Side-chain edits to a minibinder against a Bacillota HD superfamily hydrolase

A phenylalanine on one of the target's helices is the landmark of this site, with a tryptophan and a leucine nearby and charged side chains around them. The target is an HD superfamily hydrolase from Bacillota, and the binder is a helical minibinder of 76 residues. All the structures and effects here come from a structure prediction model, so real binding may behave differently.

Target sequence: MKRVELLINDEFYTEYMRRNHEEELEPKFCQHDFQHHLNVARIAYILILEQNLLAYFVKESGLSGKLAGKEVIYAAGLLHDIGKWQEYRTGIDHASFGSRLAREILPRAHFNPLEIDLISRAVYEHRNIRQDMSFLGERLHRADNLSRVCRNCEYNEQCPKFKNKELTISNFEY

Starting binder: QSISPSERLKMMDIILEMVYEYRQQGKLKELTPEIVFKAVVERLGLSITDDDDVDDYKADIRDILEMALDSDDDDN

Here is the predicted structure of the unmutated complex.
């Protein structure tokens, strides 16, 4: 995945990931580090493969092939929390801001306008599940929740997602 | 005439700080592109040489302010 490699080595991607780390030096909840982003990307891809829907996604989205489909899915996962550092600073929704940051990064990794629209929409949607979510946005949201390891987390009683039963101790299917 | 990605990041940091400060004071509606432009020029030590450069900076400032203030996506 050459374009995914360009993405994760982009100087602004790296800087935003560094800022996420700085804002999370005193962890209250789950970390939003590179491993989290990679886990979400992998799980989103696995969900699509398990449903035998990669070819469908490629065709219905107008993508050039299965490699482009894989790169789009991974890019969405790797970018989904890229704006989290600014939410700590300003309270602005990281999905909305991160969607805009993704649009600035993705051209440098040679993603085309169609692919950028798919990825940025999915990044925006990952924080708000709805009946009319995009194919990728719905799976990105599910992958984000499925990626979390609550088994030994000391903040479970304080976690809004754990209290709301969005996350559970047995959330390790992937 | 495009502003470099590195300079855009510096402008974004300034704007986000100003958004936070104005929100804390209940003055967020008073934060205009003109106020931001003056702060950017001062903090970055810019020398404005022609009107096209001024327009490029103001366009980027409006875009960044919209990113920071809009809770909805542009494709609403």
């Amino acid at each position: 995945m050459k374009r995914v490699e360009l993405l994760i080595n982009d100087e602004f991607y790296t800087e935003y990931m560094r800022r996420n780390h700085e804002e999370e030096l005193e962890p209250k909840f789950c970390q939003h580090d590179f491993q989290h982003h990679l886990n979400v990307a992998r799980i989103a891809y696995i969900l699509i493969l398990e449903q035998n829907l990669l070819a469908y996604f490629v065709k219905e989205s107008g993508l050039s092939g299965k490699l482009a489909g894989k790169e789009v899915i991974y890019a969405a996962g790797l970018l989904h929390d890229i704006g989290k550092w600014q939410e700590y600073r300003t309270g602005i929704d990281h999905a909305s801001f991160g969607s805009r940051l993704a649009r600035e990064i993705l051209p440098r990794a040679h993603f085309n306008p169609l692919e950028i629209d798919l990825i940025s929409r999915a990044v925006y949607e990952h924080r708000n599940i709805r009946q009319d979510m995009s194919f990728l946005g719905e799976r990105l949201h599910r992958a984000d929740n499925l990626s979390r390891v609550c088994r030994n987390c000391e903040y479970n009683e304080q976690c809004p997602k754990f209290k709301n039963k969005e996350l559970t101790i047995s959330n390790f299917e992937y | 005439q495009s502003i470099s990605p590195s300079e855009r990041l510096k402008m974004m940091d300034i704007i986000l700080e100003m958004v936070y400060e104005y929100r804390q004071q209940g003055k967020l509606k008073e934060l205009t592109p003109e106020i931001v432009f003056k702060a950017v020029v001062e903090r970055l030590g810019l020398s404005i040489t022609d009107d096209d450069d001024v327009d490029d900076y103001k366009a980027d400032i409006r875009d960044i302010l919209e990113m920071a203030l809009d809770s909805d996506d542009d494709d609403n």

That phenylalanine is target F97. In the starting model it meets binder M12 and L16 from helix 1 and M67 from helix 3. Binder R8, D13 and D63 form salt bridges with target E104, R19 and R100, respectively. Each variant is compared with the parent sequence, meaning the best design up to that point.

With M12→V, predicted binding is greatly reduced. Binder M12, in helix 1, lies against target F97 and L101, whereas the valine variant cannot be placed on the target with confidence. Valine is hydrophobic too, but it is shorter, branches next to the backbone and is less comfortable in a helix. The likely lesson is that this position needs reach as well as a nonpolar surface. M12 stays.

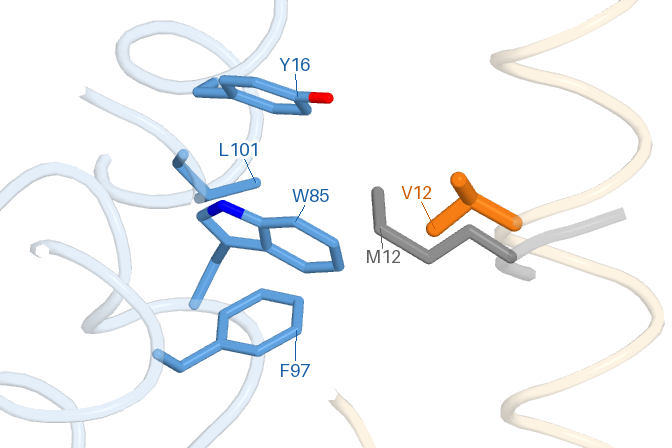
M12→V near target Y16, W85, F97 and L101, with the old side chain in gray, the new one in orange and target residues in blue. Dashes in these pictures mark polar contacts in a single prediction; the discussion ignores those that don't recur across predictions.

The edit D55→Q leaves predicted binding essentially unchanged. It removes a negative charge from binder helix 3, but neither aspartate nor glutamine makes lasting contact with the target, so the interface has little to gain or lose. It is not carried forward.

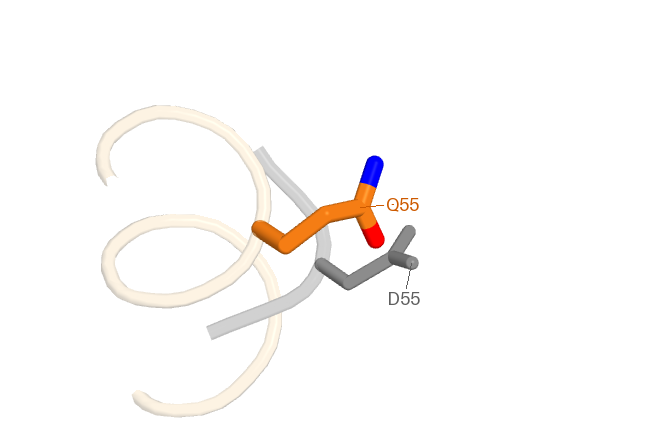
D55→Q, with no target residue near enough to be drawn.

The combination P5→F/Y20→K/K29→P/D75→Q is predicted to strengthen binding. In helix 1, the old proline touches only target F12, while the broader ring of F5 also covers E11 and E15. K20 retains the tyrosine's contact with target T90 and adds a hydrogen bond to the backbone of R89. In helix 3, Q75 replaces an aspartate that has no regular partner, resting against target I92 and hydrogen bonding to the backbone of G91. Position 29, in a loop, stays out of the interface.

Unedited binder residues gain as well: R8 reaches target F12, L9 reaches E15, and D13 forms a salt bridge with R89. Wider coverage at both ends of the site is a plausible explanation, though no single edit can take the credit. All four enter the parent sequence.

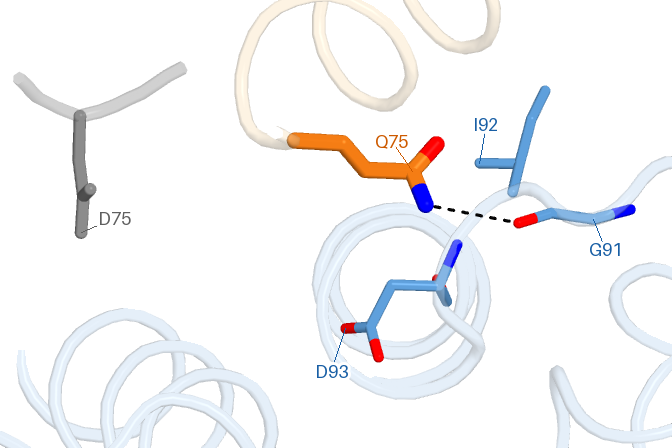
D75→Q beside target G91, I92 and D93, with the old binder laid onto the new pose.

L16→I/K20→H/D72→G/D74→M underperforms in silico by a wide margin. Binder L16 sits against target W85 and F97, and isoleucine trades W85 for Q86. H20 still touches T90 but loses the backbone hydrogen bond to R89. In helix 3, G72 gives up target I92, and the uncharged M74 keeps Y124 while losing S96 and the salt bridge to R100.

Binder M12 also slips from F97 and L101 toward target Y16. This suggests that the hydrophobic center is disturbed along with the polar edges, although the damage cannot be divided among the edits. None is kept.

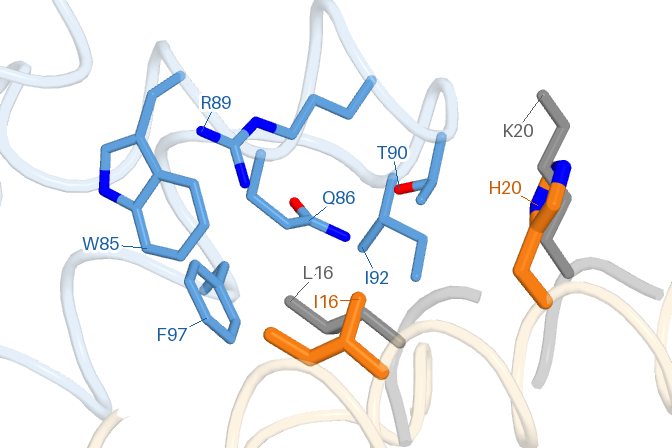
L16→I/K20→H among target W85, Q86, R89, T90, I92 and F97.

For L9→M/V19→I/A68→L/D70→L, predicted binding is much weaker. The model finds no reliable arrangement of the complex, so only the old contacts can guide us. Binder L9 rests on target F12, E15 and Y16. The others merely graze the target: V19 at I92, A68 at I92 and F97, and D70 at R100. Extra bulk at 19 or 68 might crowd the interface, and leucine at 70 removes a negative charge near an arginine, but these are guesses. The set is discarded.

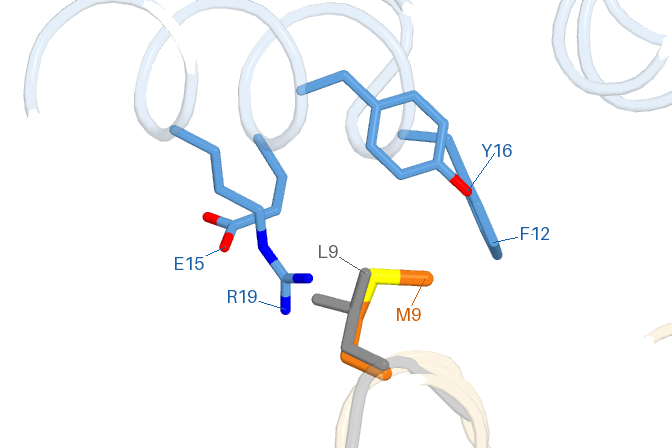
L9→M with target F12, E15, Y16 and R19.

Taken alone, L9→M outperforms the parent sequence in silico. Methionine preserves the contacts with target F12, E15 and Y16 and extends to R19. Its longer, flexible chain may fit along this target helix more easily, since even charged residues offer nonpolar stems to lean on. M9 is adopted. The previous variant's loss therefore probably arises from its other edits, or from their combination with this one.

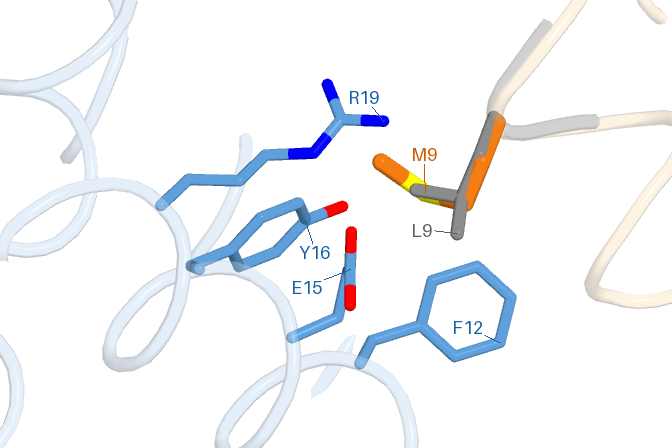
L9→M on its own, beside target F12, E15, Y16 and R19.

L16→P/A68→E/D70→E/S71→L is predicted to weaken binding severely. No trustworthy bound structure emerges. Proline lacks the backbone NH needed for helical hydrogen bonding, and here it lands in helix 1 where L16 meets target W85 and F97. Binder S71 normally nestles against target S96 and F97, hydrogen bonding to the F97 backbone and to R100, which a leucine side chain cannot do. E68 also puts a charge near hydrophobic I92 and F97, while the edit at 70 only lengthens an acid. With several plausible culprits, the cause remains open, and the parent sequence stands.

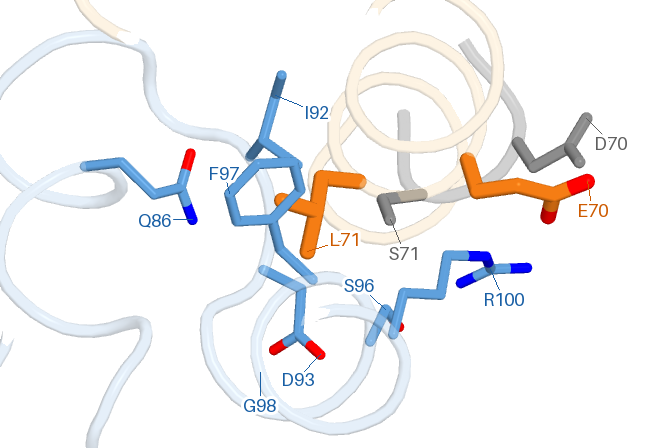
S71→L/D70→E near target I92, S96, F97 and R100, with the variant laid onto the earlier design's pose.

After D72→V, predicted binding is improved. Both side chains at this helix 3 position touch target I92, but valine offers the isoleucine a hydrocarbon surface where aspartate offers a charge that prefers water. That better match probably accounts for the gain. It comes even though binder R23 and Q75 lose their hydrogen bonds to the backbones of target T90 and G91, so those bonds appear dispensable. V72 joins the parent sequence.

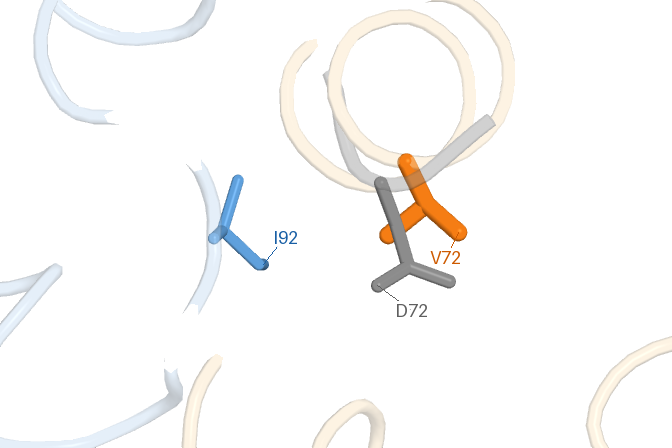
D72→V next to target I92.

R8→Y makes predicted binding far weaker. Binder R8, in helix 1, both leans on target F12 and forms a salt bridge with E104. Tyrosine manages only the F12 contact. Nearby, binder M12 comes away from target W85 and L101, and M9 from R19. A new salt bridge between binder D70 and target R100 and a restored Q75 hydrogen bond do not compensate. My reading is that the arginine helps hold helix 1 in position over the hydrophobic patch. R8 is retained.

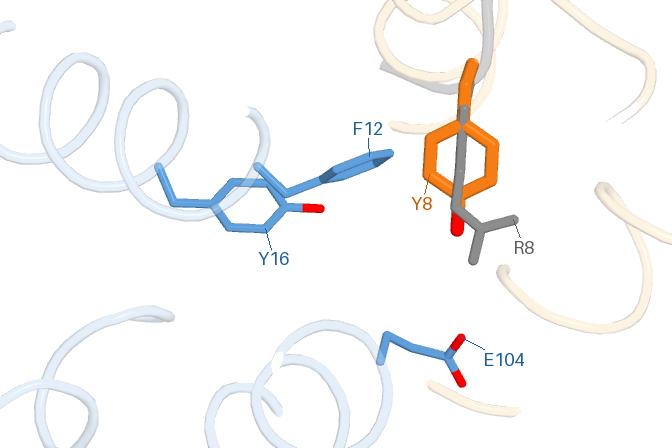
R8→Y with target F12, Y16 and E104.

The variant V19→F/A68→V/S71→L/Q75→R falls well short of the parent sequence in silico. Some contacts actually grow: F19 lies against target T90 and I92, and L71 touches I92, S96, F97 and R100. V68 skims I92 and F97 much as alanine does. However, L71 lacks the serine's hydrogen bonds, and R75 loses the glutamine's contact with target D93 despite having the complementary charge.

Elsewhere, binder D74 loses its salt bridge to R100, and K20 its hydrogen bond to R89. The added hydrophobic contact seems a poor exchange for these polar interactions, and none of the edits is taken up.

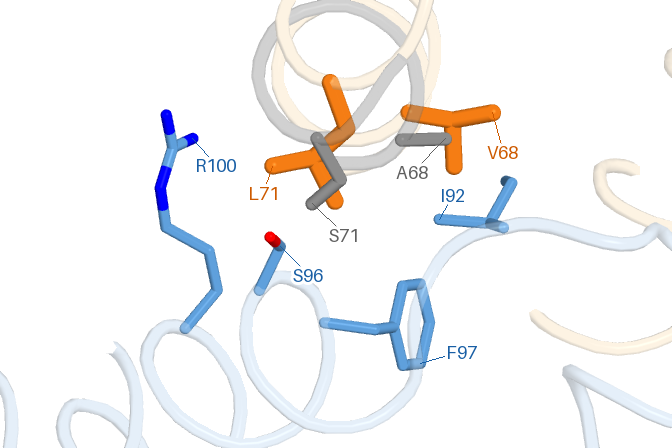
S71→L/A68→V among target I92, S96, F97 and R100.

D51→T makes no appreciable difference to predicted binding. This part of binder helix 3 does not engage the target with either side chain, which fits the neutral result at nearby position 55. The parent sequence keeps D51.

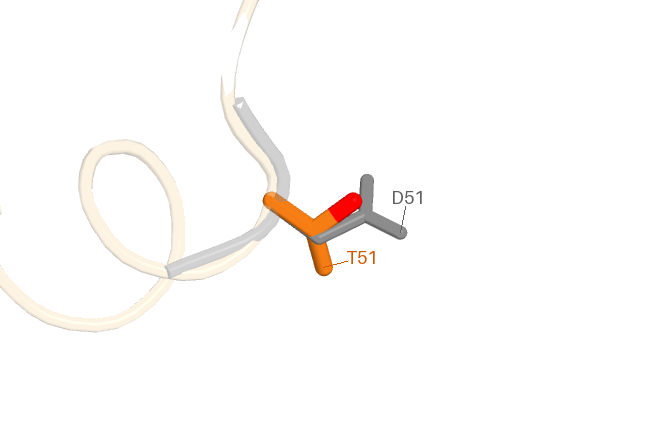
D51→T, with no target residue within drawing range.

With M67→S, predicted binding is sharply reduced. From helix 3, the binder's methionine stretches across target F97, R100, L101 and E104, whereas serine reaches only R100. A small polar side chain presumably leaves F97 and L101 poorly covered, and the return of the Q75 hydrogen bond to G91 does not make up for it. As at position 12, shortening a methionine beside this pair is costly. M67 remains.

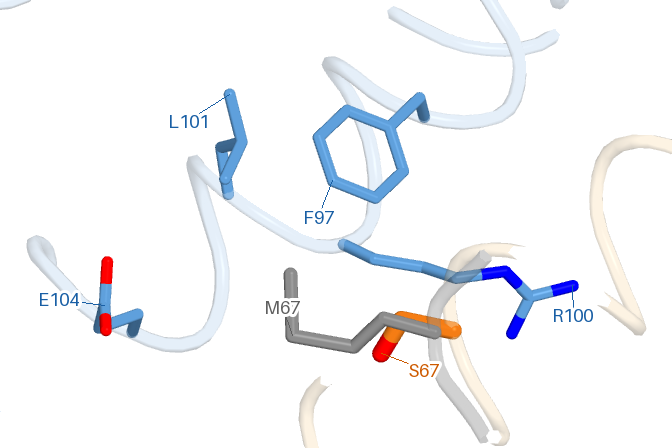
M67→S facing target F97, R100, L101 and E104.

For D73→A, predicted binding is about the same. Although it sits between interface residues in helix 3, binder position 73 has no persistent target partner before or after the edit. Binder M9 loses touch with target R19 in this model, apparently at little cost. The edit is left out.

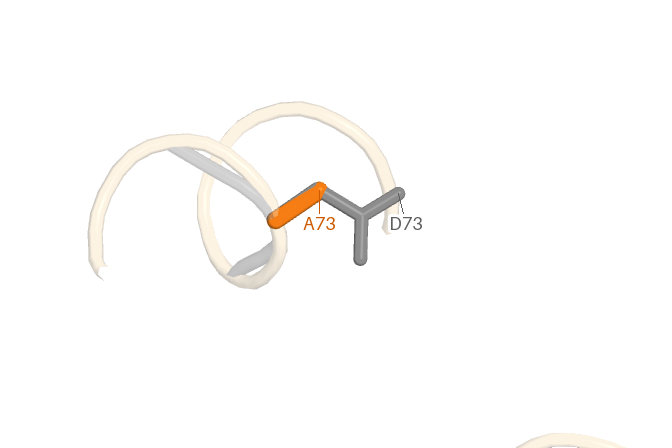
D73→A, with no target residue close enough to appear.

L16→T/D63→R/M67→F/A68→G is predicted to weaken binding substantially. The binder shifts on the target. T16 leaves W85 and F97 for Q86 and R89, hydrogen bonding to Q86. F67 keeps F97 and R100 but exchanges L101 and E104 for I92 and S96. R63 removes the like-charge pairing of binder D63 with target E104, yet only brushes R100, which shares its new positive charge. G68 loses the alanine's faint contact with F97.

Binder M12 also leaves L101, so both of that leucine's partners move away. Disruption of the hydrophobic center is a reasonable inference, but the edits cannot be judged separately. All are dropped.

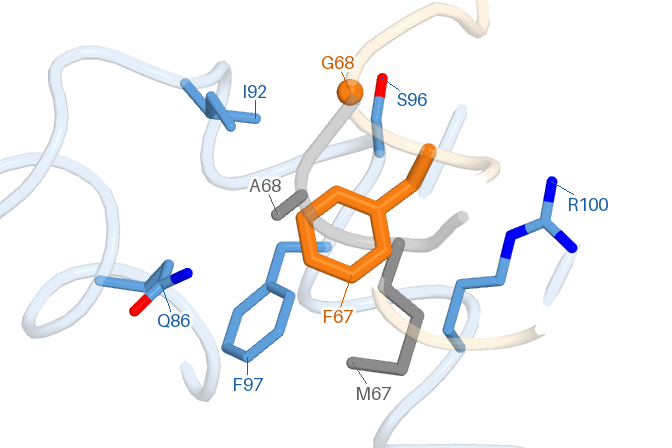
M67→F/A68→G near target Q86, I92, S96, F97 and R100, with the old binder laid onto the new pose.

The reversal M9→L leaves predicted binding effectively unchanged. Leucine again touches target F12, E15 and Y16 without reaching R19. This tempers the earlier result: methionine's advantage does not show up now that V72 is present, and the contacts do not explain why. Either residue looks acceptable, and the parent sequence keeps M9.

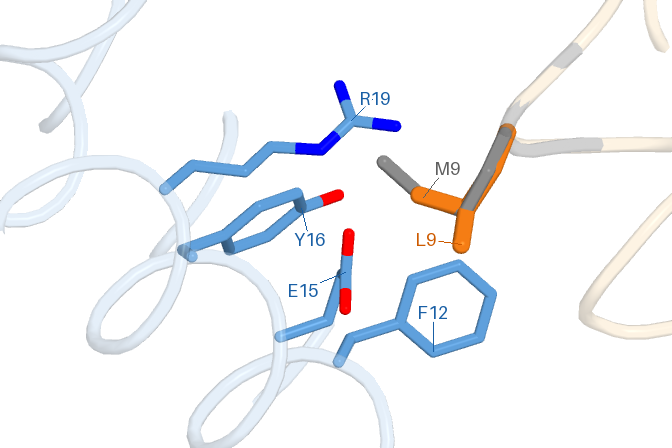
M9→L alongside target F12, E15, Y16 and R19.

L16→F/K20→E/R23→T/D74→N performs far worse in silico. The placement of the binder is too uncertain to read new contacts. Phenylalanine may be too large for the space L16 fills between target W85 and F97. Glutamate cannot donate the hydrogen bond that K20 gives to the R89 backbone, and asparagine lacks the charge D74 offers to R100. Binder R23 has only glancing contact with T90, G91 and I92, making it a less obvious suspect. The parent sequence is unaltered.

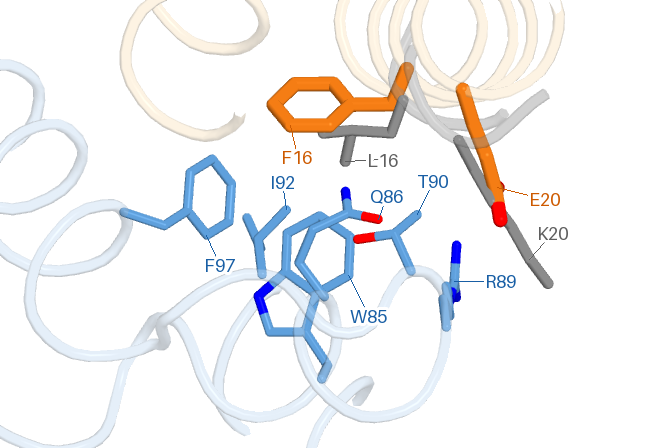
L16→F/K20→E among target W85, Q86, R89, T90, I92 and F97.

With D74→S, predicted binding is reduced. Serine keeps the contact with target Y124 and gains a hydrogen bond to S96, but the salt bridge to R100 disappears, as does binder S71's hydrogen bond to that arginine. Binder D70 takes over as a salt bridge partner, which may soften the loss. An acid at 74 seems to hold R100 in a more favorable arrangement, consistent with the poor showing of the variants carrying methionine or asparagine there. D74 stays.

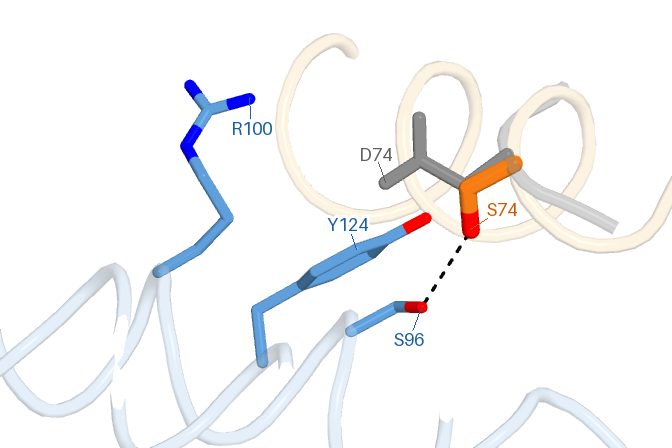
D74→S with target S96, R100 and Y124.

F5→Y/M9→L/D70→E/S71→Y gives much weaker predicted binding. The model cannot settle on a convincing complex. Leucine at 9 is tolerated alone, Y5 adds a hydroxyl to the ring lying on target E11, F12 and E15, and E70 lengthens an acid beside R100. The most drastic edit puts tyrosine in the snug place where S71 hydrogen bonds to F97 and R100. Both variants with leucine at 71 also do badly, so crowding there is a sensible suspicion, though never tested alone. These edits are not adopted.

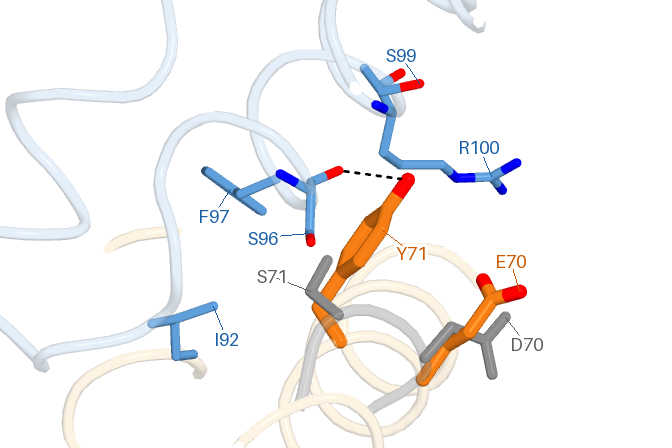
S71→Y/D70→E near target I92, S96, F97, S99 and R100.

The best design overall carries P5→F/L9→M/Y20→K/K29→P/D72→V/D75→Q. Its predicted binding is far stronger than that of the starting binder, and the model is confident of the interface.

Final binder: QSISFSERMKMMDIILEMVKEYRQQGKLPELTPEIVFKAVVERLGLSITDDDDVDDYKADIRDILEMALDSVDDQN

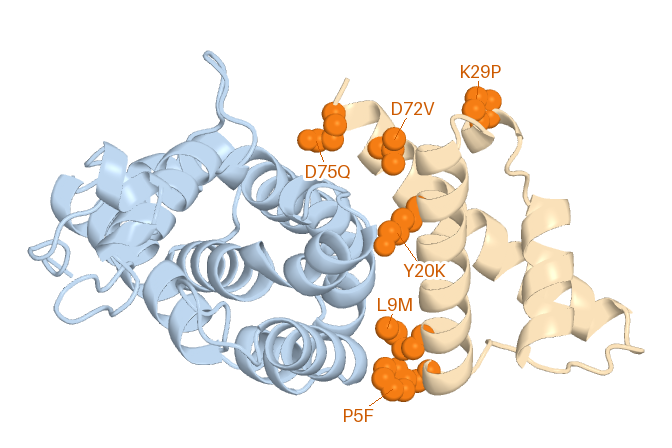
The whole final complex, with the target in pale blue, the binder in pale orange and side chains that differ from the start as orange spheres.

For this target, the predictions favor a hydrophobic center over W85, F97 and L101, supplied by long side chains at binder positions 12 and 67 and by leucine at 16. The methionines have direct support from single edits, while L16 is only ever replaced in combinations. Around that center, they favor a nonpolar residue such as valine at 72 against target I92, and methionine or leucine at 9 along the helix bearing F12 and Y16. F5, K20 and Q75 belong to a favorable set, with their individual worth unresolved.

At the edges, the models prefer arginine at binder position 8 for target E104, aspartate at 74 for R100, and probably a small hydrogen-bonding serine at 71. Binder D13 pairs with target R19 and R89 but is never varied. The things to avoid are shortening the central methionines, removing the charges at 8 and 74 and, less certainly, adding bulk at 71. Positions 51, 55 and 73 make no lasting target contact, and the edits tried there leave predicted binding unchanged.